# Reading a minibinder's interface with a bacterial nuclease

The starting design is a helical minibinder of 86 residues that rests its first two helices against a bacterial putative pre-16S rRNA nuclease.

Target sequence: MRQRLLGIDYGDKNIGLALADLGSIALPYKIINNNGFEGIVSQLKKIIAAENIEVIVVGLPHSLSGETNERFVITRKFIDALTKELDIKIVGVDEQMTSKLYDKQGVKKDIDKHAAAAILDTYLAQQN

Starting design: SKELERRVRKLVKQFKRLEKLTKEALKTGFFPELFLSLRIRAIIRKNELKEIIKKGAFEKKTYKTLKQIYENNKKAYEEAIKAINQ

Computed backbone of the complex, before any changes:
């Protein structure tokens, strides 16, 4: 009945998560440690089952010039690996490289789950 | 460039959506943590705008429009916090 969305801000140390229903407001959810792909998949499978997730939305950090960068390649590989492991829709959305800007701005440590909510905002804006 | 123009159009949509969500939250009395999250997301988009402006040349009118949209969103958030609980 409801289509539940999980937003992911993929980082080297931490992974920010957010939740939304299609047509609703995105809410920050939690931050999990990046303990390697197998550990991430294990945690995500539990969340998918518990929250009835039907779509995962991952932020892709494009450069402003459109050039490929290391973070984009790493995140693209993560999306591809998730697609092989999970039987649900996984979508990448274009995002800026915002994590370095947060560090410079002195924003609170919890920012990753709000960044994941911002990623869901981008996806939801594209749906209409 | 065309890529930068595309990103500006995306930002305009995102700022307008954030303004709408902030006004709706004010009307329905959403929890303060939602307003904090919406404020942080507005800061995220402001920082994205700063980087786009640094990398490209834009018409003065376009820049003013984006800045005004951001300031309207910030004002709406501040008004919502003031109204909810002092």
């Amino acid at each position: 009945m409801r289509q539940r969305l999980l937003g992911i801000d993929y980082g080297d140390k931490n992974i920010g998560l957010a939740l939304a229903d299609l047509g609703s407001i995105a809410l920050p959810y939690k931050i999990i440690n990046n303990n390697g792909f197998e550990g991430i998949v294990s945690q995500l499978k539990k969340i998918i089952a518990a929250e009835n997730i039907e779509v995962i939305v991952v932020g892709l950090p494009h450069s402003l010039s459109g050039e490929t960068n290391e973070r984009f390649v790493i995140t693209r590989k993560f999306i591809d690996a998730l697609t092989k492991e999970l039987d649900i829709k996984i979508v990448g959305v274009d995002e800026q490289m915002t994590s370095k800007l947060y560090d410079k701005q002195g924003v609170k440590k919890d920012i990753d789950k709000h960044a994941a909510a911002a990623i869901l905002d981008t996806y939801l804006a594209q749906q209409n | 460039s065309k890529e930068l123009e595309r990103r500006v159009r995306k930002l305009v949509k995102q700022f307008k959506r954030l303004e709408k969500l902030t006004k709706e939250a004010l009307k329905t009395g959403f929890f303060p943590e939602l307003f904090l999250s919406l404020r942080i997301r507005a800061i995220i988009r402001k920082n994205e705008l700063k980087e786009i402006i640094k990398k490209g040349a834009f018409e003065k009118k376009t820049y003013k429009t984006l800045k005004q949209i951001y300031e309207n969103n910030k004002k709406a958030y501040e008004e919502a916090i003031k109204a909810i609980n002092q």

Helix 1 of the binder lies across target Asp94, Asp121 and Ile25. Helix 2 runs from target Ile25 and Pro28, along the helix bearing His114 and Thr122, to the loop residue Leu64. All structures and binding effects here are model predictions, and experiments might show something different.

## 1. Glu3Asp

What happens if an acidic side chain in helix 1 is shortened?

Result: The edit is predicted to be neutral and is not kept. Glu3 sits near the like charge of target Asp94, while Asp3 has no steady contact, so any repulsion relieved seems minor.

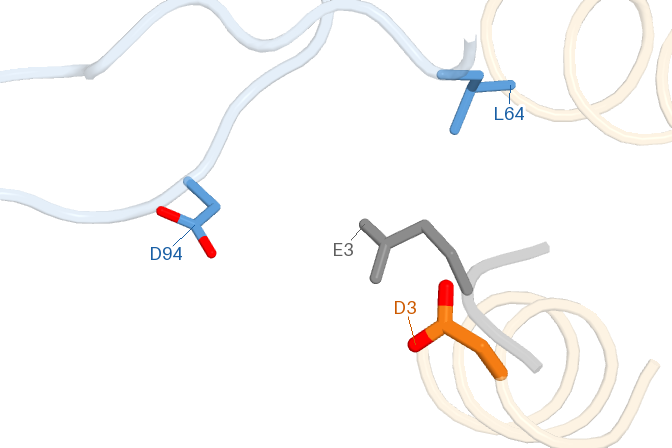
Glu3Asp near target Leu64 and Asp94, with the old side chain gray, the new one orange and target residues blue. These views use one predicted model apiece and draw its polar contacts as dashes; the discussion ignores those that don't recur across predictions.

## 2. Arg41His

Can histidine stand in for arginine in helix 2?

Result: The mutant ranks lower. Arg41 hydrogen-bonds to the target's Ala26 backbone, lies against Ala117 and Ala118, and forms a salt bridge with Asp121. The mutant cannot be placed reliably, but histidine probably lacks the necessary reach and charge.

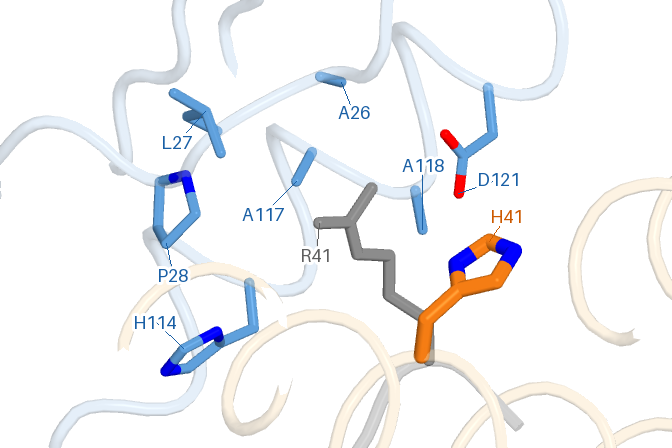
Arg41His, laid onto the parent's pose, near target Ala26, Ala117, Ala118 and Asp121.

## 3. Arg45Lys

One turn along, are two positive residues interchangeable?

Result: Lysine scores below arginine. Arg45 pairs with target Glu95 and hydrogen-bonds to Thr122 and the Ala118 backbone. The mutant's pose is uncertain, though lysine's single amine may be unable to serve all these partners.

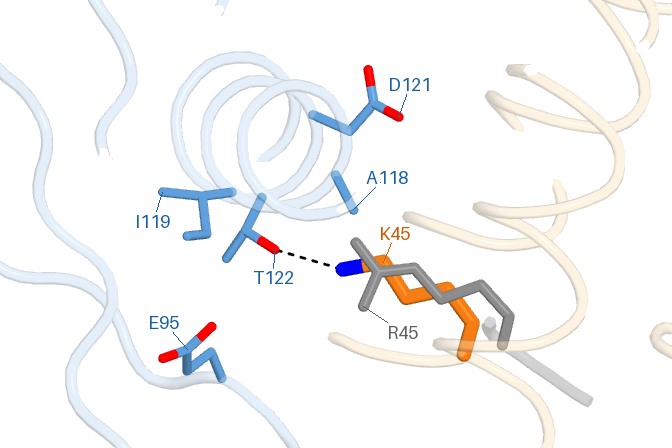
Arg45Lys beside target Glu95, Ala118 and Thr122.

## 4. Gln14Leu

What if a polar contact on helix 1 becomes hydrophobic?

Result: The ranking holds about level, and Gln14 stays. A hydrogen bond to target Thr122 gives way to packing against Asp121 and Thr122. Binder Arg45 gains contact with target Ala118 but loses its Glu95 salt bridge, so the changes may cancel.

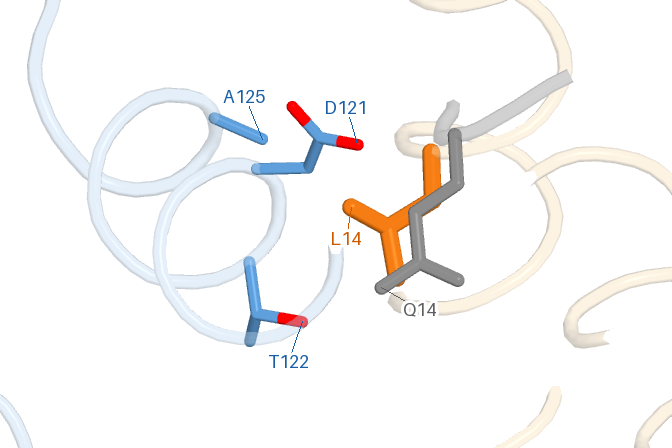
Gln14Leu beside target Asp121 and Thr122.

## 5. Ser37Arg

How does a long, charged residue fare at this helix 2 position?

Result: The edit is predicted to be strongly deleterious. Ser37 nestles against target Pro28 and hydrogen-bonds to His114. No dependable pose emerges with arginine, which is probably too large for the space.

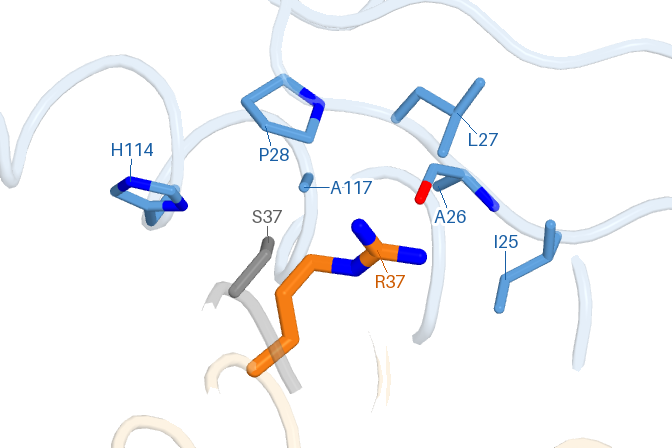
Ser37Arg, laid onto the parent's pose, near target Pro28 and His114.

## 6. Arg17Met

Does the charge at position 17 of helix 1 matter?

Result: The mutant scores about the same and is set aside. Arg17 bonds to the target's Ser24 backbone, pairs with Asp121 and touches Leu124. Methionine only leans on Asp121, suggesting that those polar contacts are dispensable.

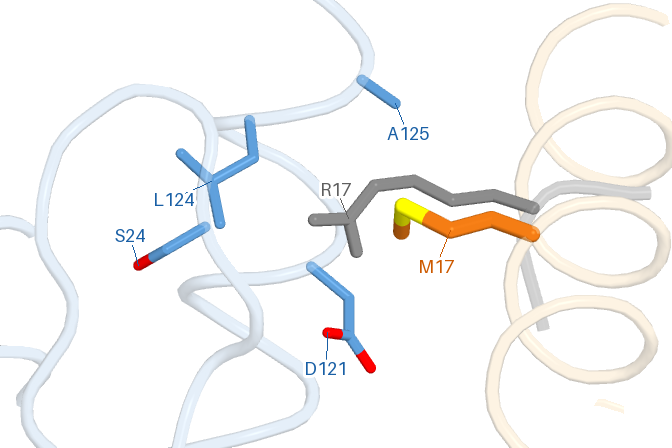
Arg17Met near target Ser24, Asp121 and Leu124.

## 7. Glu48Gln

What follows when an acid in helix 2 becomes its amide?

Result: The mutant ranks far higher and becomes the parent sequence. Glu48 lies near negatively charged target Glu95. Gln48 instead makes hydrogen bonds with target Gln96 and packs against it and Thr98, while binder Ile52 also reaches Gln96. Relief of repulsion and the new contacts may both contribute.

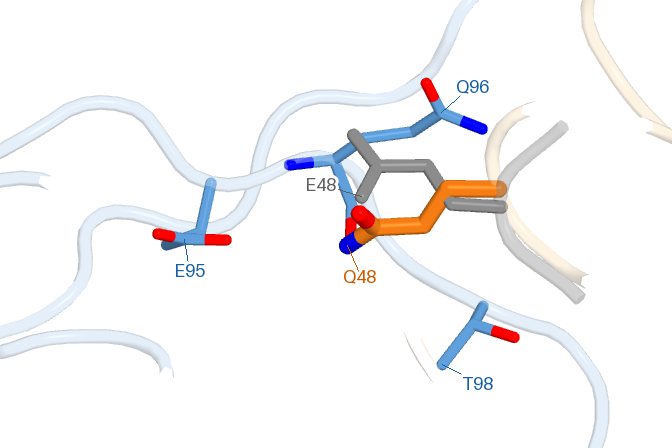
Glu48Gln beside target Glu95, Gln96 and Thr98.

## 8. Ile69Val

Does trimming a methyl group from helix 3 make a difference?

Result: The edit is predicted to be beneficial and is carried forward. Neither residue steadily touches the target, and binder Arg17 loses its bond to the target's Ser24 backbone. The contacts do not explain the gain.

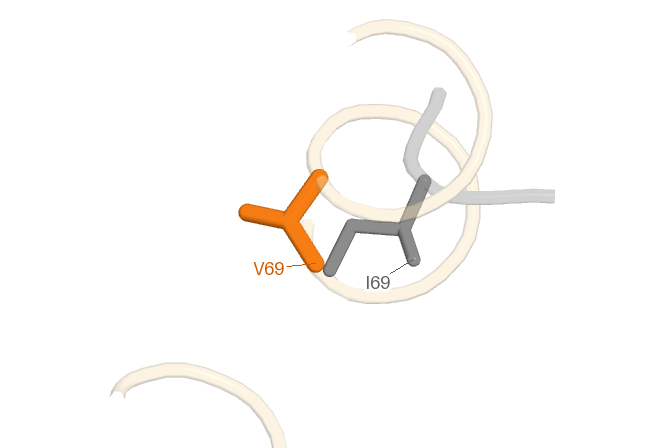
Ile69Val, with no target residue close enough to draw.

## 9. Lys55Tyr

Would an aromatic ring suit the end of helix 2?

Result: Tyrosine scores below the parent sequence. Both side chains rest on target Leu64, but binder Arg7 and Ile52 lose touch with that leucine, and Arg7 loses its salt bridge to target Asp94. The ring may unsettle neighboring contacts.

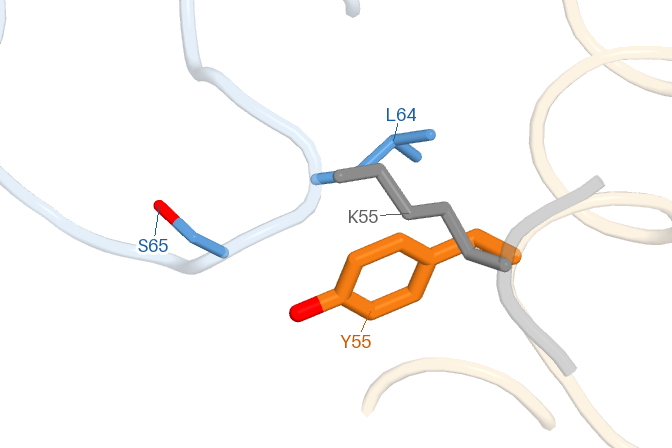
Lys55Tyr beside target Leu64 and Ser65.

## 10. Gln48Lys

What does a positive charge do at position 48?

Result: It is predicted to destabilize the complex greatly. Lysine still touches target Gln96 but forfeits glutamine's hydrogen bonds to Glu95 and Gln96, and binder Ile52 loses its Gln96 contact. Despite the acids nearby, the site may accommodate either charge poorly.

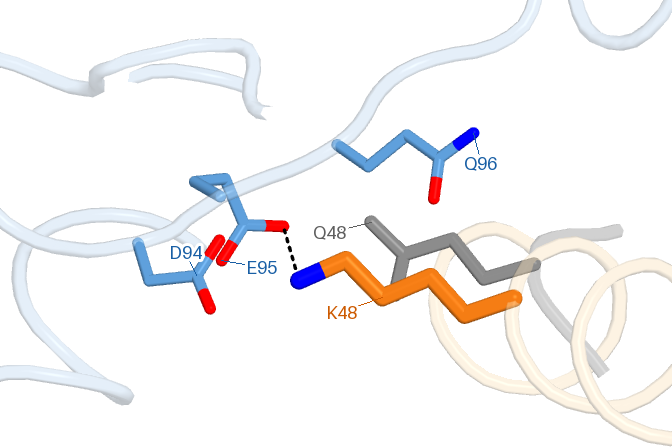
Gln48Lys near target Asp94, Glu95 and Gln96.

## 11. Asn47Arg

And a positive charge one position earlier?

Result: The ranking hardly moves, so Asn47 remains. Asparagine grazes target Thr98, whereas arginine lies against Leu101. Binder Arg7 loses contact with target Leu64, perhaps offsetting any gain.

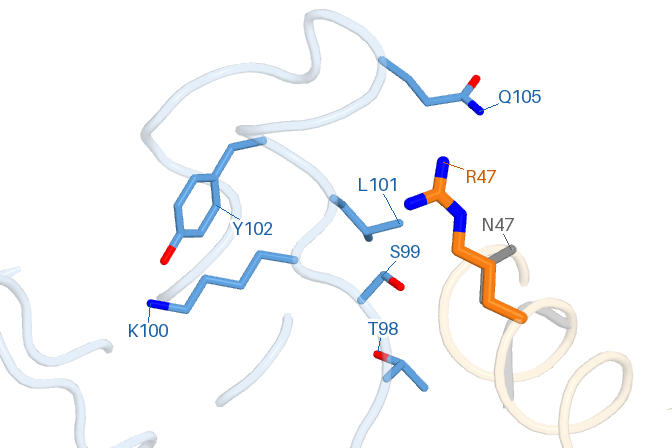
Asn47Arg near target Thr98 and Leu101.

## 12. Ile44Phe

How does the middle of helix 2 respond to a larger hydrophobic residue?

Result: The mutant ranks lower. Ile44 contacts target Ala115, while phenylalanine meets Thr98 and Ala118 instead. The rigid ring probably fits between these target helices less well than a branched chain.

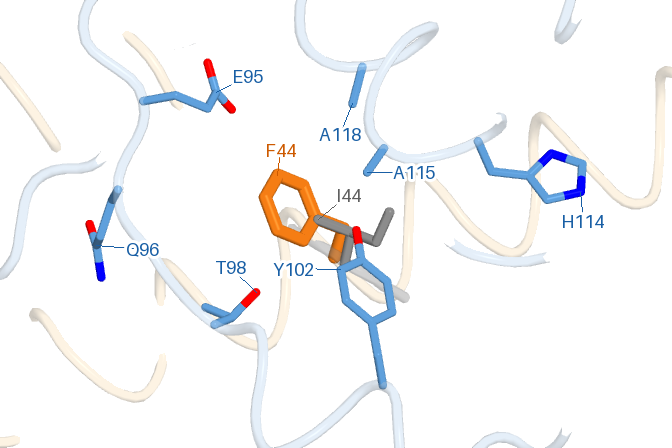
Ile44Phe among target Thr98, Ala115 and Ala118.

## 13. Asn73Leu

What if leucine replaces a polar residue in helix 3?

Result: The edit is predicted to stabilize the complex and joins the parent sequence. Asn73 has no steady target contact, and Leu73 only brushes Ile25 and Asp121, but the pose shifts. Binder Ile44, Gln68 and Val69 now meet target Thr98, Ala125 and Asp121 respectively, while binder Arg7 and Gln14 lose contacts. The benefit may come from this reseating.

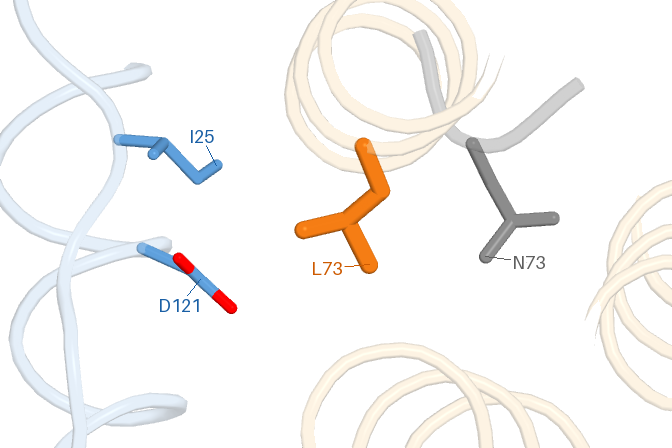
Asn73Leu near target Ile25 and Asp121, with the old binder laid onto the new pose.

## 14. Gln48Ala

In this pose, what happens when position 48 shrinks to alanine?

Result: The edit is predicted to be neutral, and glutamine is retained. Alanine gives up the bond to target Gln96 and the packing against Gln96 and Thr98, merely skimming Leu101. Considering the glutamate and lysine results, absence of charge may matter more here than hydrogen bonding.

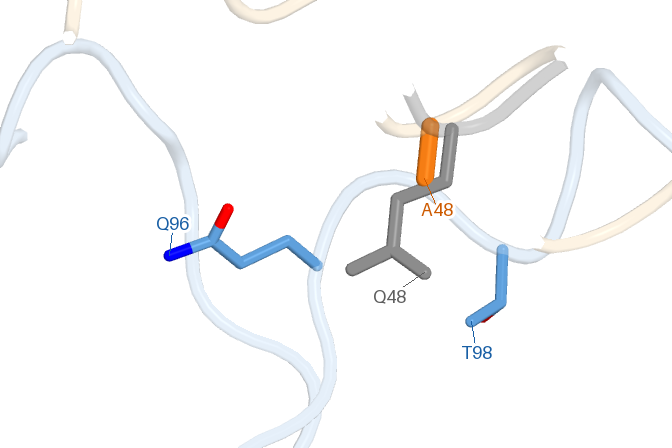
Gln48Ala beside target Gln96 and Thr98.

## 15. Thr65Val

Does swapping a hydroxyl for a methyl in helix 3 matter?

Result: The mutant scores far below the parent sequence. Thr65 lightly touches target Thr122, Ala125 and Gln126, whereas valine holds no steady contact. The binder shifts, losing the packing recently gained by Ile44, Gln68 and Val69, as Lys13 and Arg17 pick up contacts. The hydroxyl may support the parent's pose, though how is unclear.

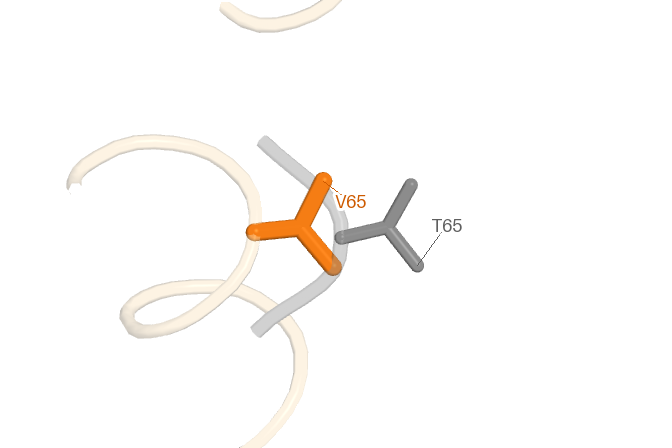
Thr65Val, with the old binder laid onto the new pose and no target residue near enough to draw.

## 16. Ala57Tyr

What does a large ring do in the loop after helix 2?

Result: It is predicted to be deleterious. Ala57 sits against target Leu64, a contact tyrosine loses. The pose moves, trading packing by binder Ile44, Gln68 and Val69 for helix 1 contacts. There may be too little room for the ring.

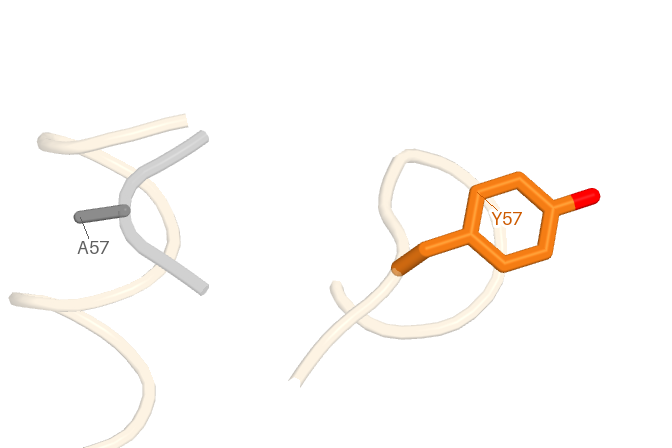
Ala57Tyr, with the old binder laid onto the new pose and no target residue within drawing range.

## 17. Lys55Tyr

Does this edit behave differently now that the parent sequence carries Leu73?

Result: This time the mutant ranks far lower. Tyrosine keeps lysine's contact with target Leu64 and adds Ser65, but the binder shifts. Its Ile44, Gln68 and Val69 lose packing while Arg17 and Leu21 gain contacts. Again, a ring here appears to disturb the interface elsewhere.

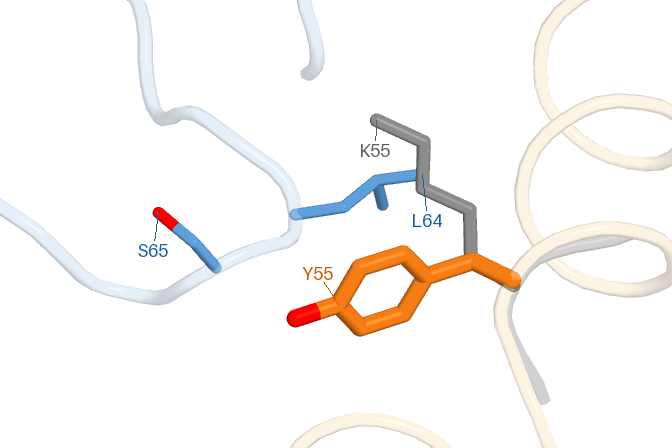
Lys55Tyr against target Leu64 and Ser65.

## What the target wants

The best design carries Glu48Gln, Ile69Val and Asn73Leu. It ranks far higher than the start, and its interface is predicted with confidence.

Final design: SKELERRVRKLVKQFKRLEKLTKEALKTGFFPELFLSLRIRAIIRKNQLKEIIKKGAFEKKTYKTLKQVYENLKKAYEEAIKAINQ

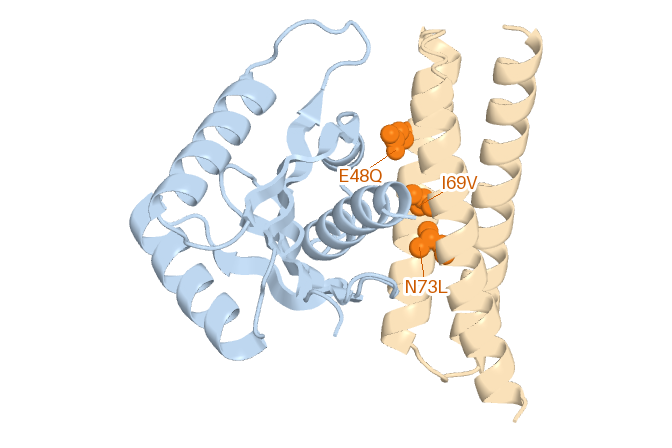
The final complex, with the target pale blue, the binder pale orange and the edited side chains as orange spheres.

The predictions favor an interface carried by binder helix 2. It needs a small serine at 37 against target Pro28 and His114, arginine at 41 for target Ala26 and Asp121, and arginine at 45 for target Ala118 and Thr122. Isoleucine is preferred to phenylalanine at 44, facing target Thr98 and Tyr102, and position 48 does best uncharged beside target Gln96.

On helix 3, the predictions favor Thr65, Val69 and Leu73, in a pose that brings this helix against target Asp121 and Ala125. The helix 1 edits tested make little difference. The things to avoid are bulk at 37, shorter substitutes for the two arginines, either charge at 48, valine at 65, and tyrosine at 55 or 57 beside target Leu64.